Fitting a nanobody to a RelE/ParE family toxin

How do you grip a patch that is both greasy and charged? On this Sphingomonas type II toxin-antitoxin system toxin, of the RelE/ParE family, leucine, alanine, phenylalanine and methionine sit among arginines and glutamates along a helix and nearby loops. A binder has to cover the nonpolar groups without stranding the charged ones away from water.

The target sequence: MGASGGDQAALAGRTRPVKVRWSARATADVQRLWLFAADRDIGLAERLEDELRQRAELLAAFPNMGRRISDNGHREISLVNLQCILRYRLADDVILIIRVHHARENRETP

The starting binder, a 126-residue nanobody: DVQLVESGGGLVQAGGSLRVSCAASGRTSSIFAMGWFRQAPGKEREFVAAIRWSNGSTYYADSVKGRFTISRDSAKNTVYLQMNSLKPEDTAVYYCAAKTARYIGGELVIGGDGYWGQGTQVTVSS

Backbone model:
């Protein structure tokens, strides 16, 4: 393994800010999950909203925290307390959240 | 700026335990989160665990959940990774990372300046 500037520069340099954006489909996913939660308990829906926001903030801090799920750069993080899975990709210092699924949902839809 | 100093790496037998530490110094008041990543030879660096500084919330990679525990001592600006039930596939260089946040125009900006430690080797023999 070479000790050329690539690895040293990445470890020593500043990291540019990472912005989080939500696709239209991910936004619709969140609205659906919110309505499902609110039908049972409005407080549960509010906790869902807060937890998703907090996880997006942590994802901005550590964009690589999700595991790779394919060769196309998609990654997932599990939100165990919410029983949700957040699928995203990192491109050009932007995190694009692609889908939010309940853990028992069919994941074959993009 | 923030400086990160790791310690506690070493050689341990499979099934054993090891604790690594990372002390942050410098301008630490803006630290938003700290975490651990690891890199095995020939593999990409992968996330291990993170802790949100304000409320202590913790997050783990699936591969380590139930075996590793991240914790903090906020008075010492130090994060710990307790690694139990170690397996040979846990062999890697473990890197400490910190992220800061600041307000710009009344908005919280996360992911501005990021900091990494030098890494500490953890080797798990069978």
């Amino acid at each position: 393994m070479g000790a050329s500037g690539g690895d040293q520069a990445a470890l020593a340099g500043r990291t540019r800010p990472v912005k989080v954006r939500w696709s239209a489909r991910a936004t619709a996913d969140v609205q659906r999950l919110w309505l499902f939660a609110a039908d049972r308990d409005i407080g549960l829906a509010e906790r869902l909203e807060d937890e998703l926001r907090q996880r997006a903030e942590l994802l901005a801090a550590f964009p690589n925290m999700g595991r790779r799920i394919s060769d196309n750069g998609h990654r997932e993080i599990s939100l165990v307390n919410l029983q949700c899975i957040l699928r995203y990709r990192l491109a050009d210092d932007v995190i694009l959240i692609i889908r939010v699924h309940h853990a028992r949902e069919n994941r074959e839809t993009p | 700026d923030v400086q990160l100093v790791e310690s506690g790496g070493g050689l341990v037998q499979a099934g054993g335990s090891l604790r690594v530490s990372c002390a942050a110094s410098g301008r630490t008041s803006s630290i938003f989160a700290m975490g651990w990543f690891r890199q095995a030879p020939g593999k990409e660096r992968e996330f291990v665990a993170a802790i949100r500084w304000s409320n202590g919330s913790t997050y783990y990679a699936d591969s380590v959940k139930g075996r590793f525990t991240i914790s903090r001592d906020s008075a010492k600006n130090t994060v710990y990774l307790q690694m139990n039930s170690l397996k040979p596939e846990d062999t890697a260089v473990y890197y400490c990372a910190a992220k800061t946040a600041r307000y710009i125009g009344g908005e919280l900006v996360i992911g501005g300046d990021g900091y990494w430690g030098q890494g500490t080797q953890v080797t798990v023999s069978s």

Every structure and binding outcome here is computed, not measured. Residues are numbered sequentially along each chain, not by an antibody scheme. Substitutions are always in the binder, and each mutant is built from and compared with the current lead, initially the starting nanobody.

1. Problem: In the binder's CDR3 loop, Ile104 has no lasting contact with the toxin, and Gly114 only grazes target Gly13. Does I104Y/G114I strengthen, weaken or preserve binding? Solution: Weakens it greatly, by this estimate. The mutant has no reliable modelled placement. Glycine may allow a backbone shape that isoleucine resists, but the contacts offer little explanation and either substitution could be responsible.

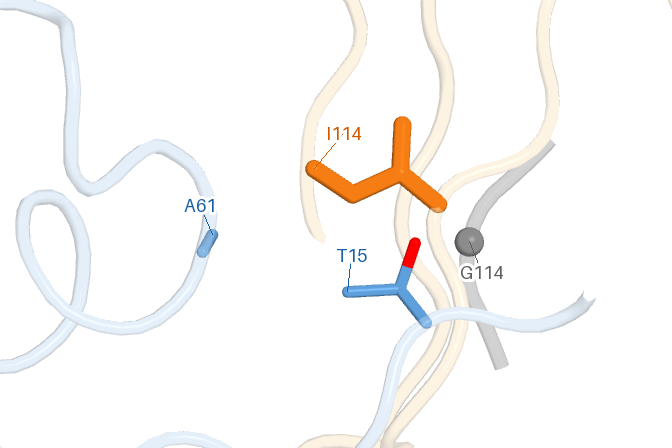
G114I near target Thr15 and Ala61, with the old side chain gray, the new one orange and target residues blue. Each close-up shows one of several predicted models, with close polar atoms joined by dashes; only those that persist from model to model count as bonds in the text.

2. Problem: Binder Arg52, in CDR2, leans on target Gln54 and forms a salt bridge with Glu57, while Lys99, in CDR3, lies against target Ala61 and Phe62. Should we worry that R52S/K99L might wreck binding? Solution: Yes, binding is predicted to worsen sharply, with no trustworthy complex emerging. Serine cannot replace the salt bridge, and leucine lacks lysine's reach and charge. Either loss could matter.

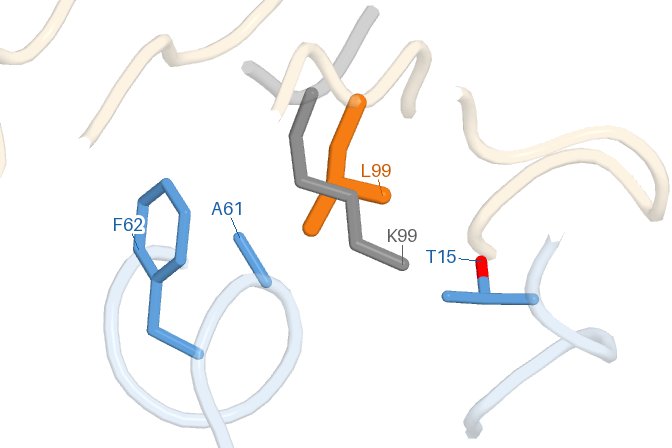
K99L beside target Thr15, Ala61 and Phe62.

3. Problem: Binder Arg52 pairs with target Glu57, and binder Asp113 with target Arg14. Does R52H/D113Y give better affinity than the current lead? Solution: No, far poorer predicted affinity. The binder's position becomes uncertain. Histidine is shorter than arginine and mostly neutral, and tyrosine is uncharged, so giving up both ion pairs is a plausible cause.

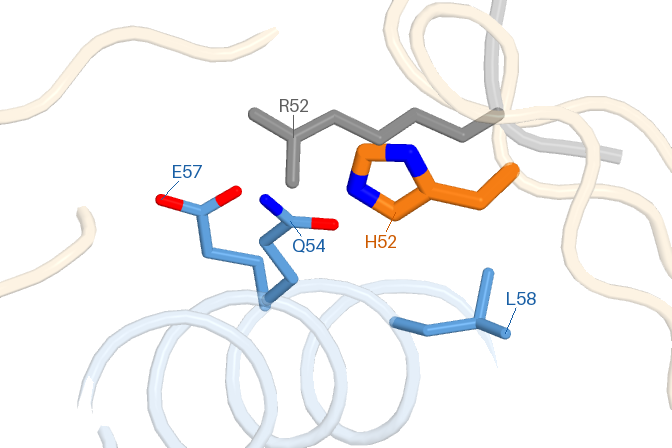
R52H with target Gln54, Glu57 and Leu58.

4. Problem: Binder Ala50 touches target Phe62, while binder Tyr59 covers target Arg55, Leu58 and Met65 and hydrogen-bonds to that arginine. With A50M/Y59D, does the nanobody become less sticky? Solution: Yes, much less sticky in the prediction, which yields no dependable arrangement. Methionine may crowd Phe62, and aspartate puts a charge where an aromatic ring covered nonpolar surface.

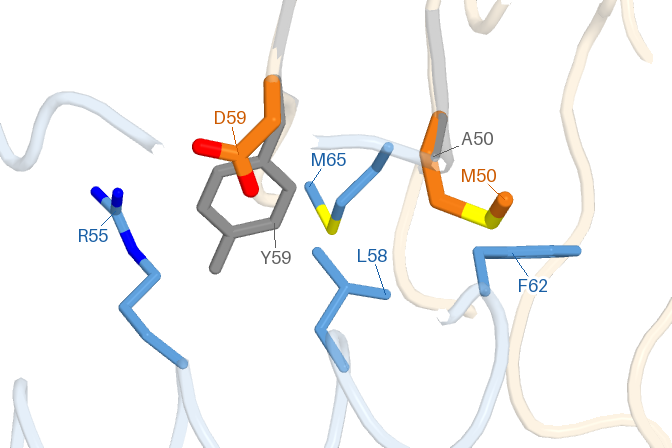
A50M/Y59D among target Arg55, Leu58, Phe62 and Met65.

5. Problem: Binder Lys99 meets target Ala61 and Phe62, and binder Ile110 rests on target Glu57, Ala60 and Ala61. What is the best estimate for K99M/I110M: stronger, weaker or unchanged binding? Solution: Far weaker, by this estimate, and no convincing fit is found. Methionine has neither lysine's amino group nor isoleucine's compact branching, so being greasy may not be enough here. The starting nanobody remains the current lead.

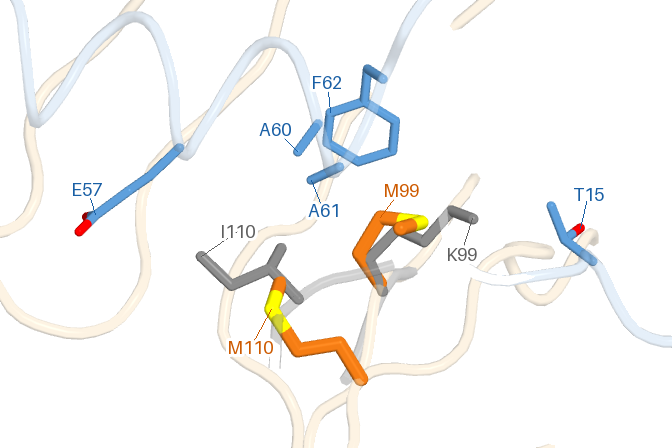
K99M/I110M near target Glu57, Ala60, Ala61 and Phe62.

6. Problem: Binder Gly111 just brushes the target loop at Thr15, Arg16 and Pro17. Is there reason to fear that G111W ruins binding? Solution: No, it is predicted to enhance it. Trp111 lies against Pro17, the binder shifts, and its Asp113 now touches and hydrogen-bonds to Thr15. Aromatic rings pair well with proline, although the repositioning may contribute too. G111W is carried forward.

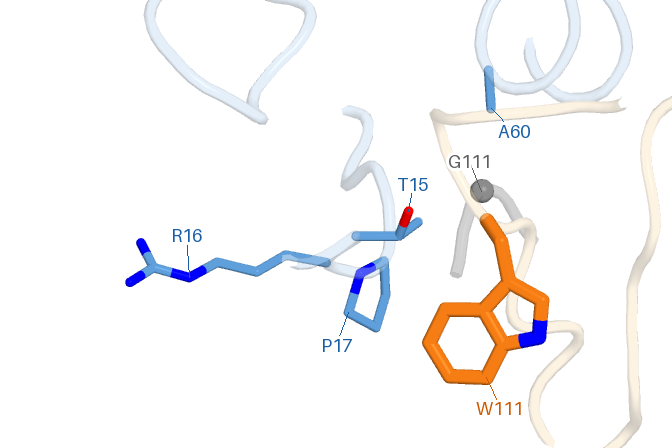
G111W beside target Thr15, Arg16 and Pro17.

7. Problem: Binder Met34 makes only glancing contact with target Phe62, and binder Asp113 touches and hydrogen-bonds to target Thr15. Does M34L/D113N improve on the current lead's affinity? Solution: No, the computed affinity is poorer. Both new residues keep the old contacts, and binder Ser57 even gains a hydrogen bond to target Arg55. The contacts do not explain the decline, though losing a negative charge near an arginine-bearing loop might.

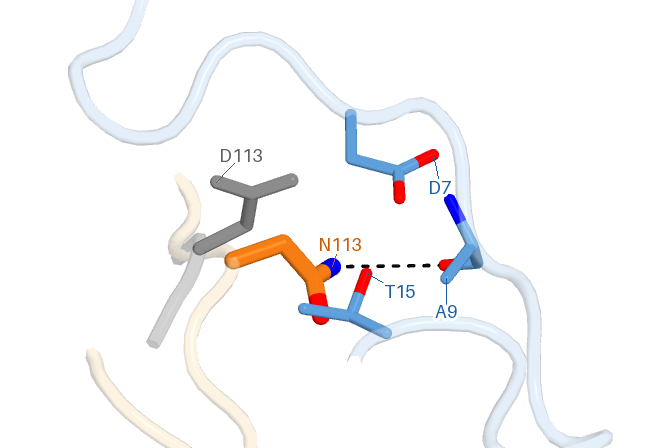
D113N with target Asp7, Ala9 and Thr15.

8. Problem: Binder Gly112 skims target Thr15, Arg16 and Val18. Does G112L leave the nanobody less sticky toward the toxin? Solution: Yes, less sticky, as modelled. Leucine settles against Arg16 and Val18, but the binder moves and its Ile110 loses touch with target Glu57. Making room for a side chain here apparently costs more than the new contacts repay.

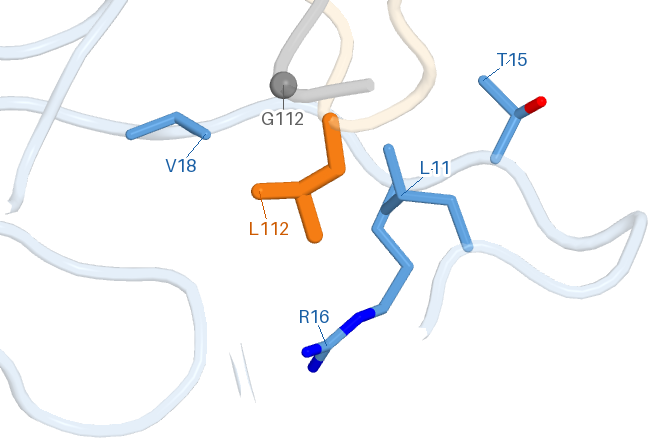
G112L among target Leu11, Thr15, Arg16 and Val18.

9. Problem: Binder Ala33, in CDR1, sits against target Phe62, while binder Gly112 lightly meets the target's Thr15, Arg16 and Val18. Would A33S/G112N strengthen, weaken or preserve binding? Solution: Weaken it severely, by this estimate, leaving the complex poorly defined. Serine brings a hydroxyl to a nonpolar contact, and asparagine, like leucine before it, adds bulk where glycine had none. Their effects cannot be separated.

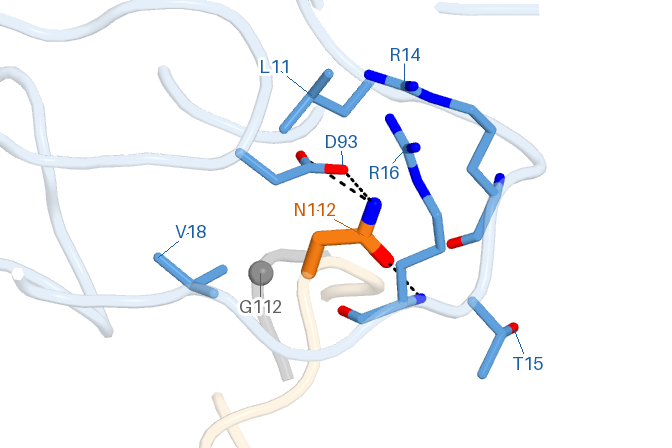
G112N near target Arg14, Thr15, Arg16 and Val18.

10. Problem: Binder Val109 and Trp111 both rest on target Pro17. Should we worry about what V109I/W111N does to binding? Solution: No, the prediction says binding improves. Ile109 stays on Pro17 and Asn111 turns to target Thr15, even as binder Asp113 lets go of Thr15 and Ile110 of target Glu57. The larger isoleucine may cover the proline better while asparagine suits the polar threonine. Neither earns sole credit, but an aromatic ring at 111 is evidently optional. This mutant becomes the current lead.

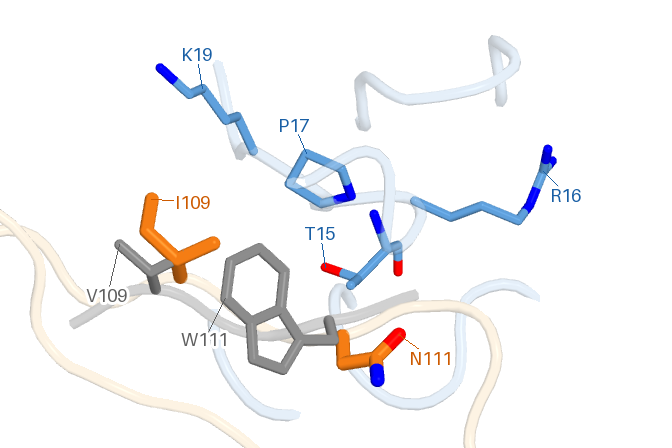
V109I/W111N along target Thr15, Arg16, Pro17 and Lys19.

11. Problem: Binder Ala33 contacts target Phe62, whereas Glu107, in CDR3, has no regular partner on the toxin. Does A33V/E107R bring better affinity than the current lead? Solution: No, much poorer modelled affinity. Arg107 finds no partner either, and Val33 reaches target Leu58 as well as Phe62. Binder Tyr59 moves onto target Arg55 and Leu58 and loses its hydrogen bond to the backbone of target Ser78, while binder Thr58 loses its backbone hydrogen bond to Arg55. Valine's bulk may be displacing CDR2, though it is not tested alone.

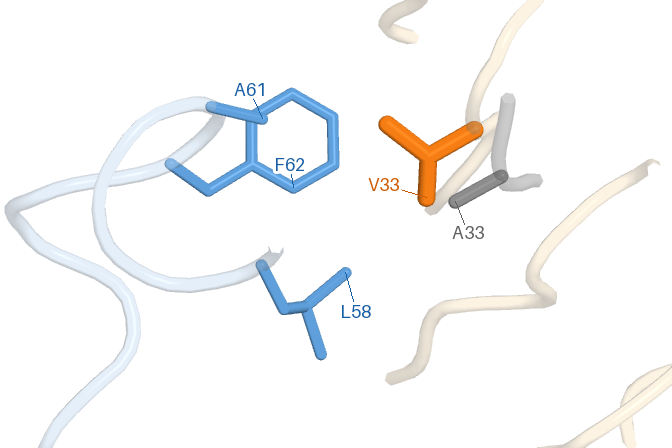
A33V facing target Leu58, Ala61 and Phe62.

12. Problem: Neither Ile104 nor Glu107 of the binder holds on to the target. With I104L/E107R, does the nanobody lose stickiness? Solution: Yes, it is expected to be far less sticky. The new side chains also stay clear of the toxin. Binder Phe32 gains target Leu58 and Ile110 regains Glu57, but the hydrogen bonds from binder Thr58 and Tyr59 vanish again, along with Tyr59's contact with target Ile77. The effect looks indirect, perhaps through CDR3's shape, and shows that these bonds can go without any change at 33.

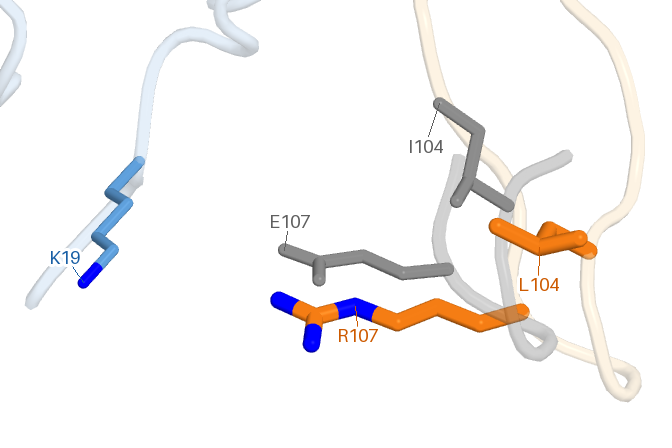
I104L/E107R with target Lys19.

13. Problem: Binder Glu107 is unengaged, while binder Gly112 now shares a backbone-to-backbone hydrogen bond with target Arg16. Is E107R/G112L likely to strengthen, weaken or preserve binding? Solution: Weaken it, by this estimate. Arg107 makes no stable contact, and Leu112 presses against Arg16 in place of the hydrogen bond. G112L also fell behind on its own, which suggests that glycine lets the two backbones approach closely.

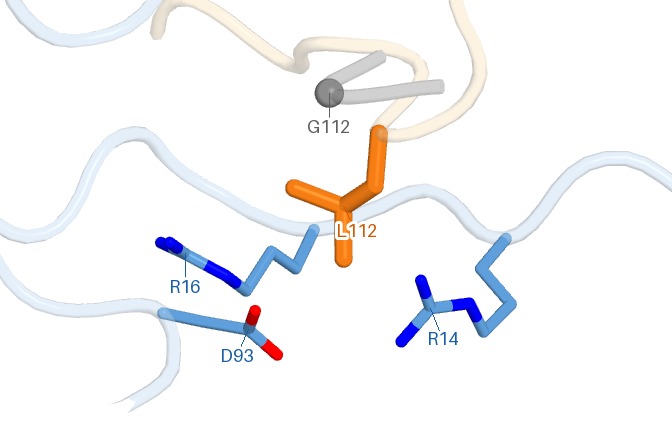
G112L near target Arg14, Arg16 and Asp93.

14. Problem: Binder Thr58 hydrogen-bonds through its backbone to target Arg55, and binder Glu107 has no settled target contact. Might T58S/E107R wreck binding? Solution: No, it should enhance it, according to the model. Ser58 keeps the hydrogen bond, Arg107 remains unengaged, and binder Arg52 comes close to the like-charged target Arg53. These contacts do not account for the gain. Dropping threonine's methyl group may ease the fit of CDR2, but neither substitution is tested alone. Both are carried forward.

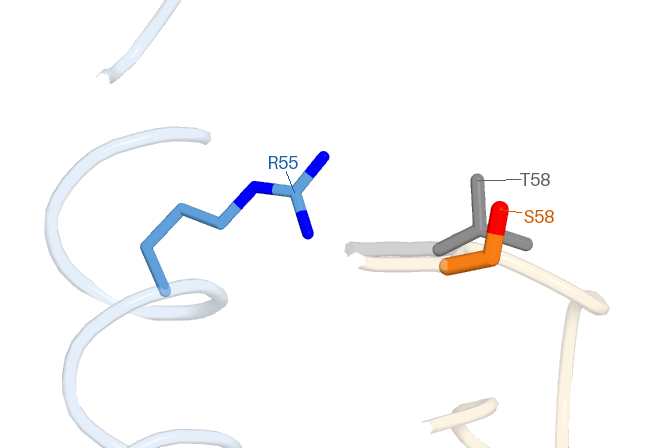
T58S beside target Arg55.

15. Problem: Binder Ile109 lies on target Pro17. Does its isomer, in I109L, give better affinity than the current lead? Solution: No, predicted affinity is poorer. Leucine still meets Pro17, but binder Asp113 slips from target Arg16 to Thr15. Valine and isoleucine both branch next to the backbone and favor an extended chain, so leucine may hold this stretch of CDR3 less well.

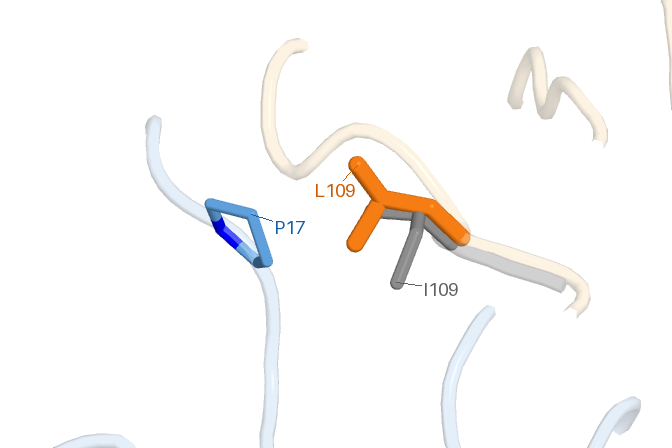
I109L against target Pro17.

16. Problem: Binder Ala33 touches target Phe62, while binder Arg52 lies along target Gln54, pairs with Glu57 and sits near Arg53. Does A33F/R52Y make the nanobody less sticky? Solution: Yes, far less sticky by computation, with no credible docking. Tyrosine removes the possible repulsion from Arg53 but also the salt bridge, and phenylalanine probably overfills alanine's space.

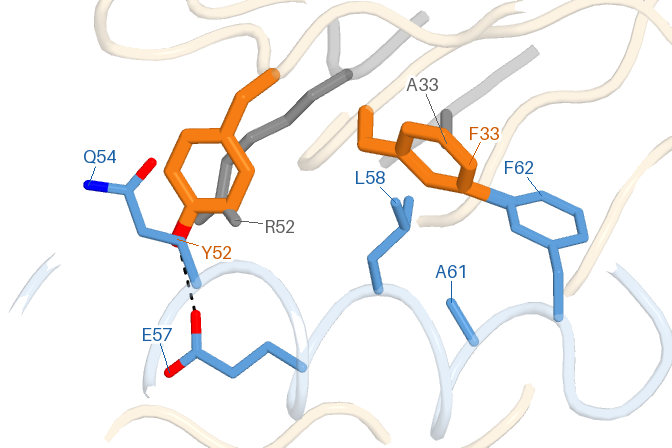
A33F/R52Y with target Gln54, Glu57, Leu58, Ala61 and Phe62.

17. Problem: Binder Ala33 offers just a methyl group to target Phe62. Does A33K strengthen, weaken or preserve binding? Solution: Weakens it drastically, by this estimate, and the binder's placement is left unresolved. Here position 33 changes alone. A long, charged side chain seems ill suited to a snug nonpolar spot, consistent with the poor showing of the serine, valine and phenylalanine mutants.

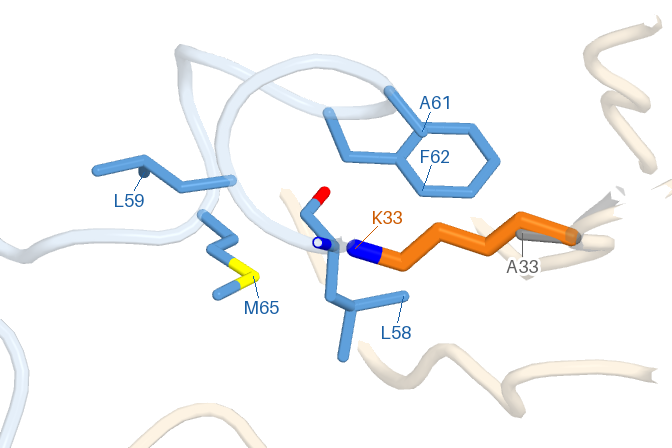
A33K among target Leu58, Leu59, Ala61, Phe62 and Met65.

The best design overall is mutant 14, which carries T58S/E107R/V109I/G111N relative to the start. Its predicted binding is far better than the starting nanobody's, and its interface is modelled with confidence.

The final sequence: DVQLVESGGGLVQAGGSLRVSCAASGRTSSIFAMGWFRQAPGKEREFVAAIRWSNGSSYYADSVKGRFTISRDSAKNTVYLQMNSLKPEDTAVYYCAAKTARYIGGRLIINGDGYWGQGTQVTVSS

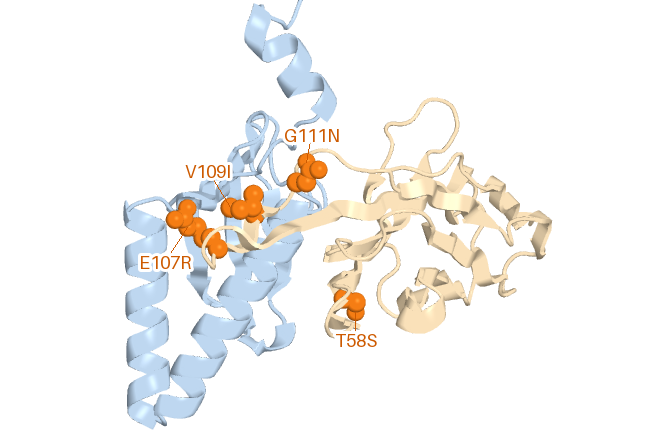
The whole final complex, with the target pale blue, the binder pale orange and side chains that differ from the start as orange spheres.

So what does this target want? Around its Ala61 and Phe62, the predictions favor a close nonpolar fit: small alanines at binder positions 33 and 50, with Phe32 and Phe37 alongside. Binder Lys99 lies across the same patch and hydrogen-bonds to the Ala61 backbone, and Ile110 covers target Glu57, Ala60 and Ala61. Aromatic Phe47 and Tyr59 meet target Met65, with the tyrosine also reaching Ile77 and the Ser78 backbone.

Along the target loop from Thr15 to Val18, the predictions favor a CDR3 that can pair backbone to backbone, as binder Ile110 does with Val18 and Gly112 with Arg16. That goes with isoleucine at 109 against Pro17, and asparagine at 111 touching Thr15 and hydrogen-bonding to the Arg16 backbone. The favored design also matches charges, setting binder Arg52 against target Glu57, Asp113 against Arg16 and Asp62 against Arg67, while the backbone of binder Ser58 holds target Arg55.

The clearest things to avoid in these predictions are lysine at 33 and leucine at 109 or 112, each tested alone. Other replacements for Ala33 and Gly112, and all those for Ala50, Arg52, Tyr59, Lys99, Ile104, Ile110, Asp113 and Gly114, fared badly too, but only in pairs, so the case for keeping each residue is less certain.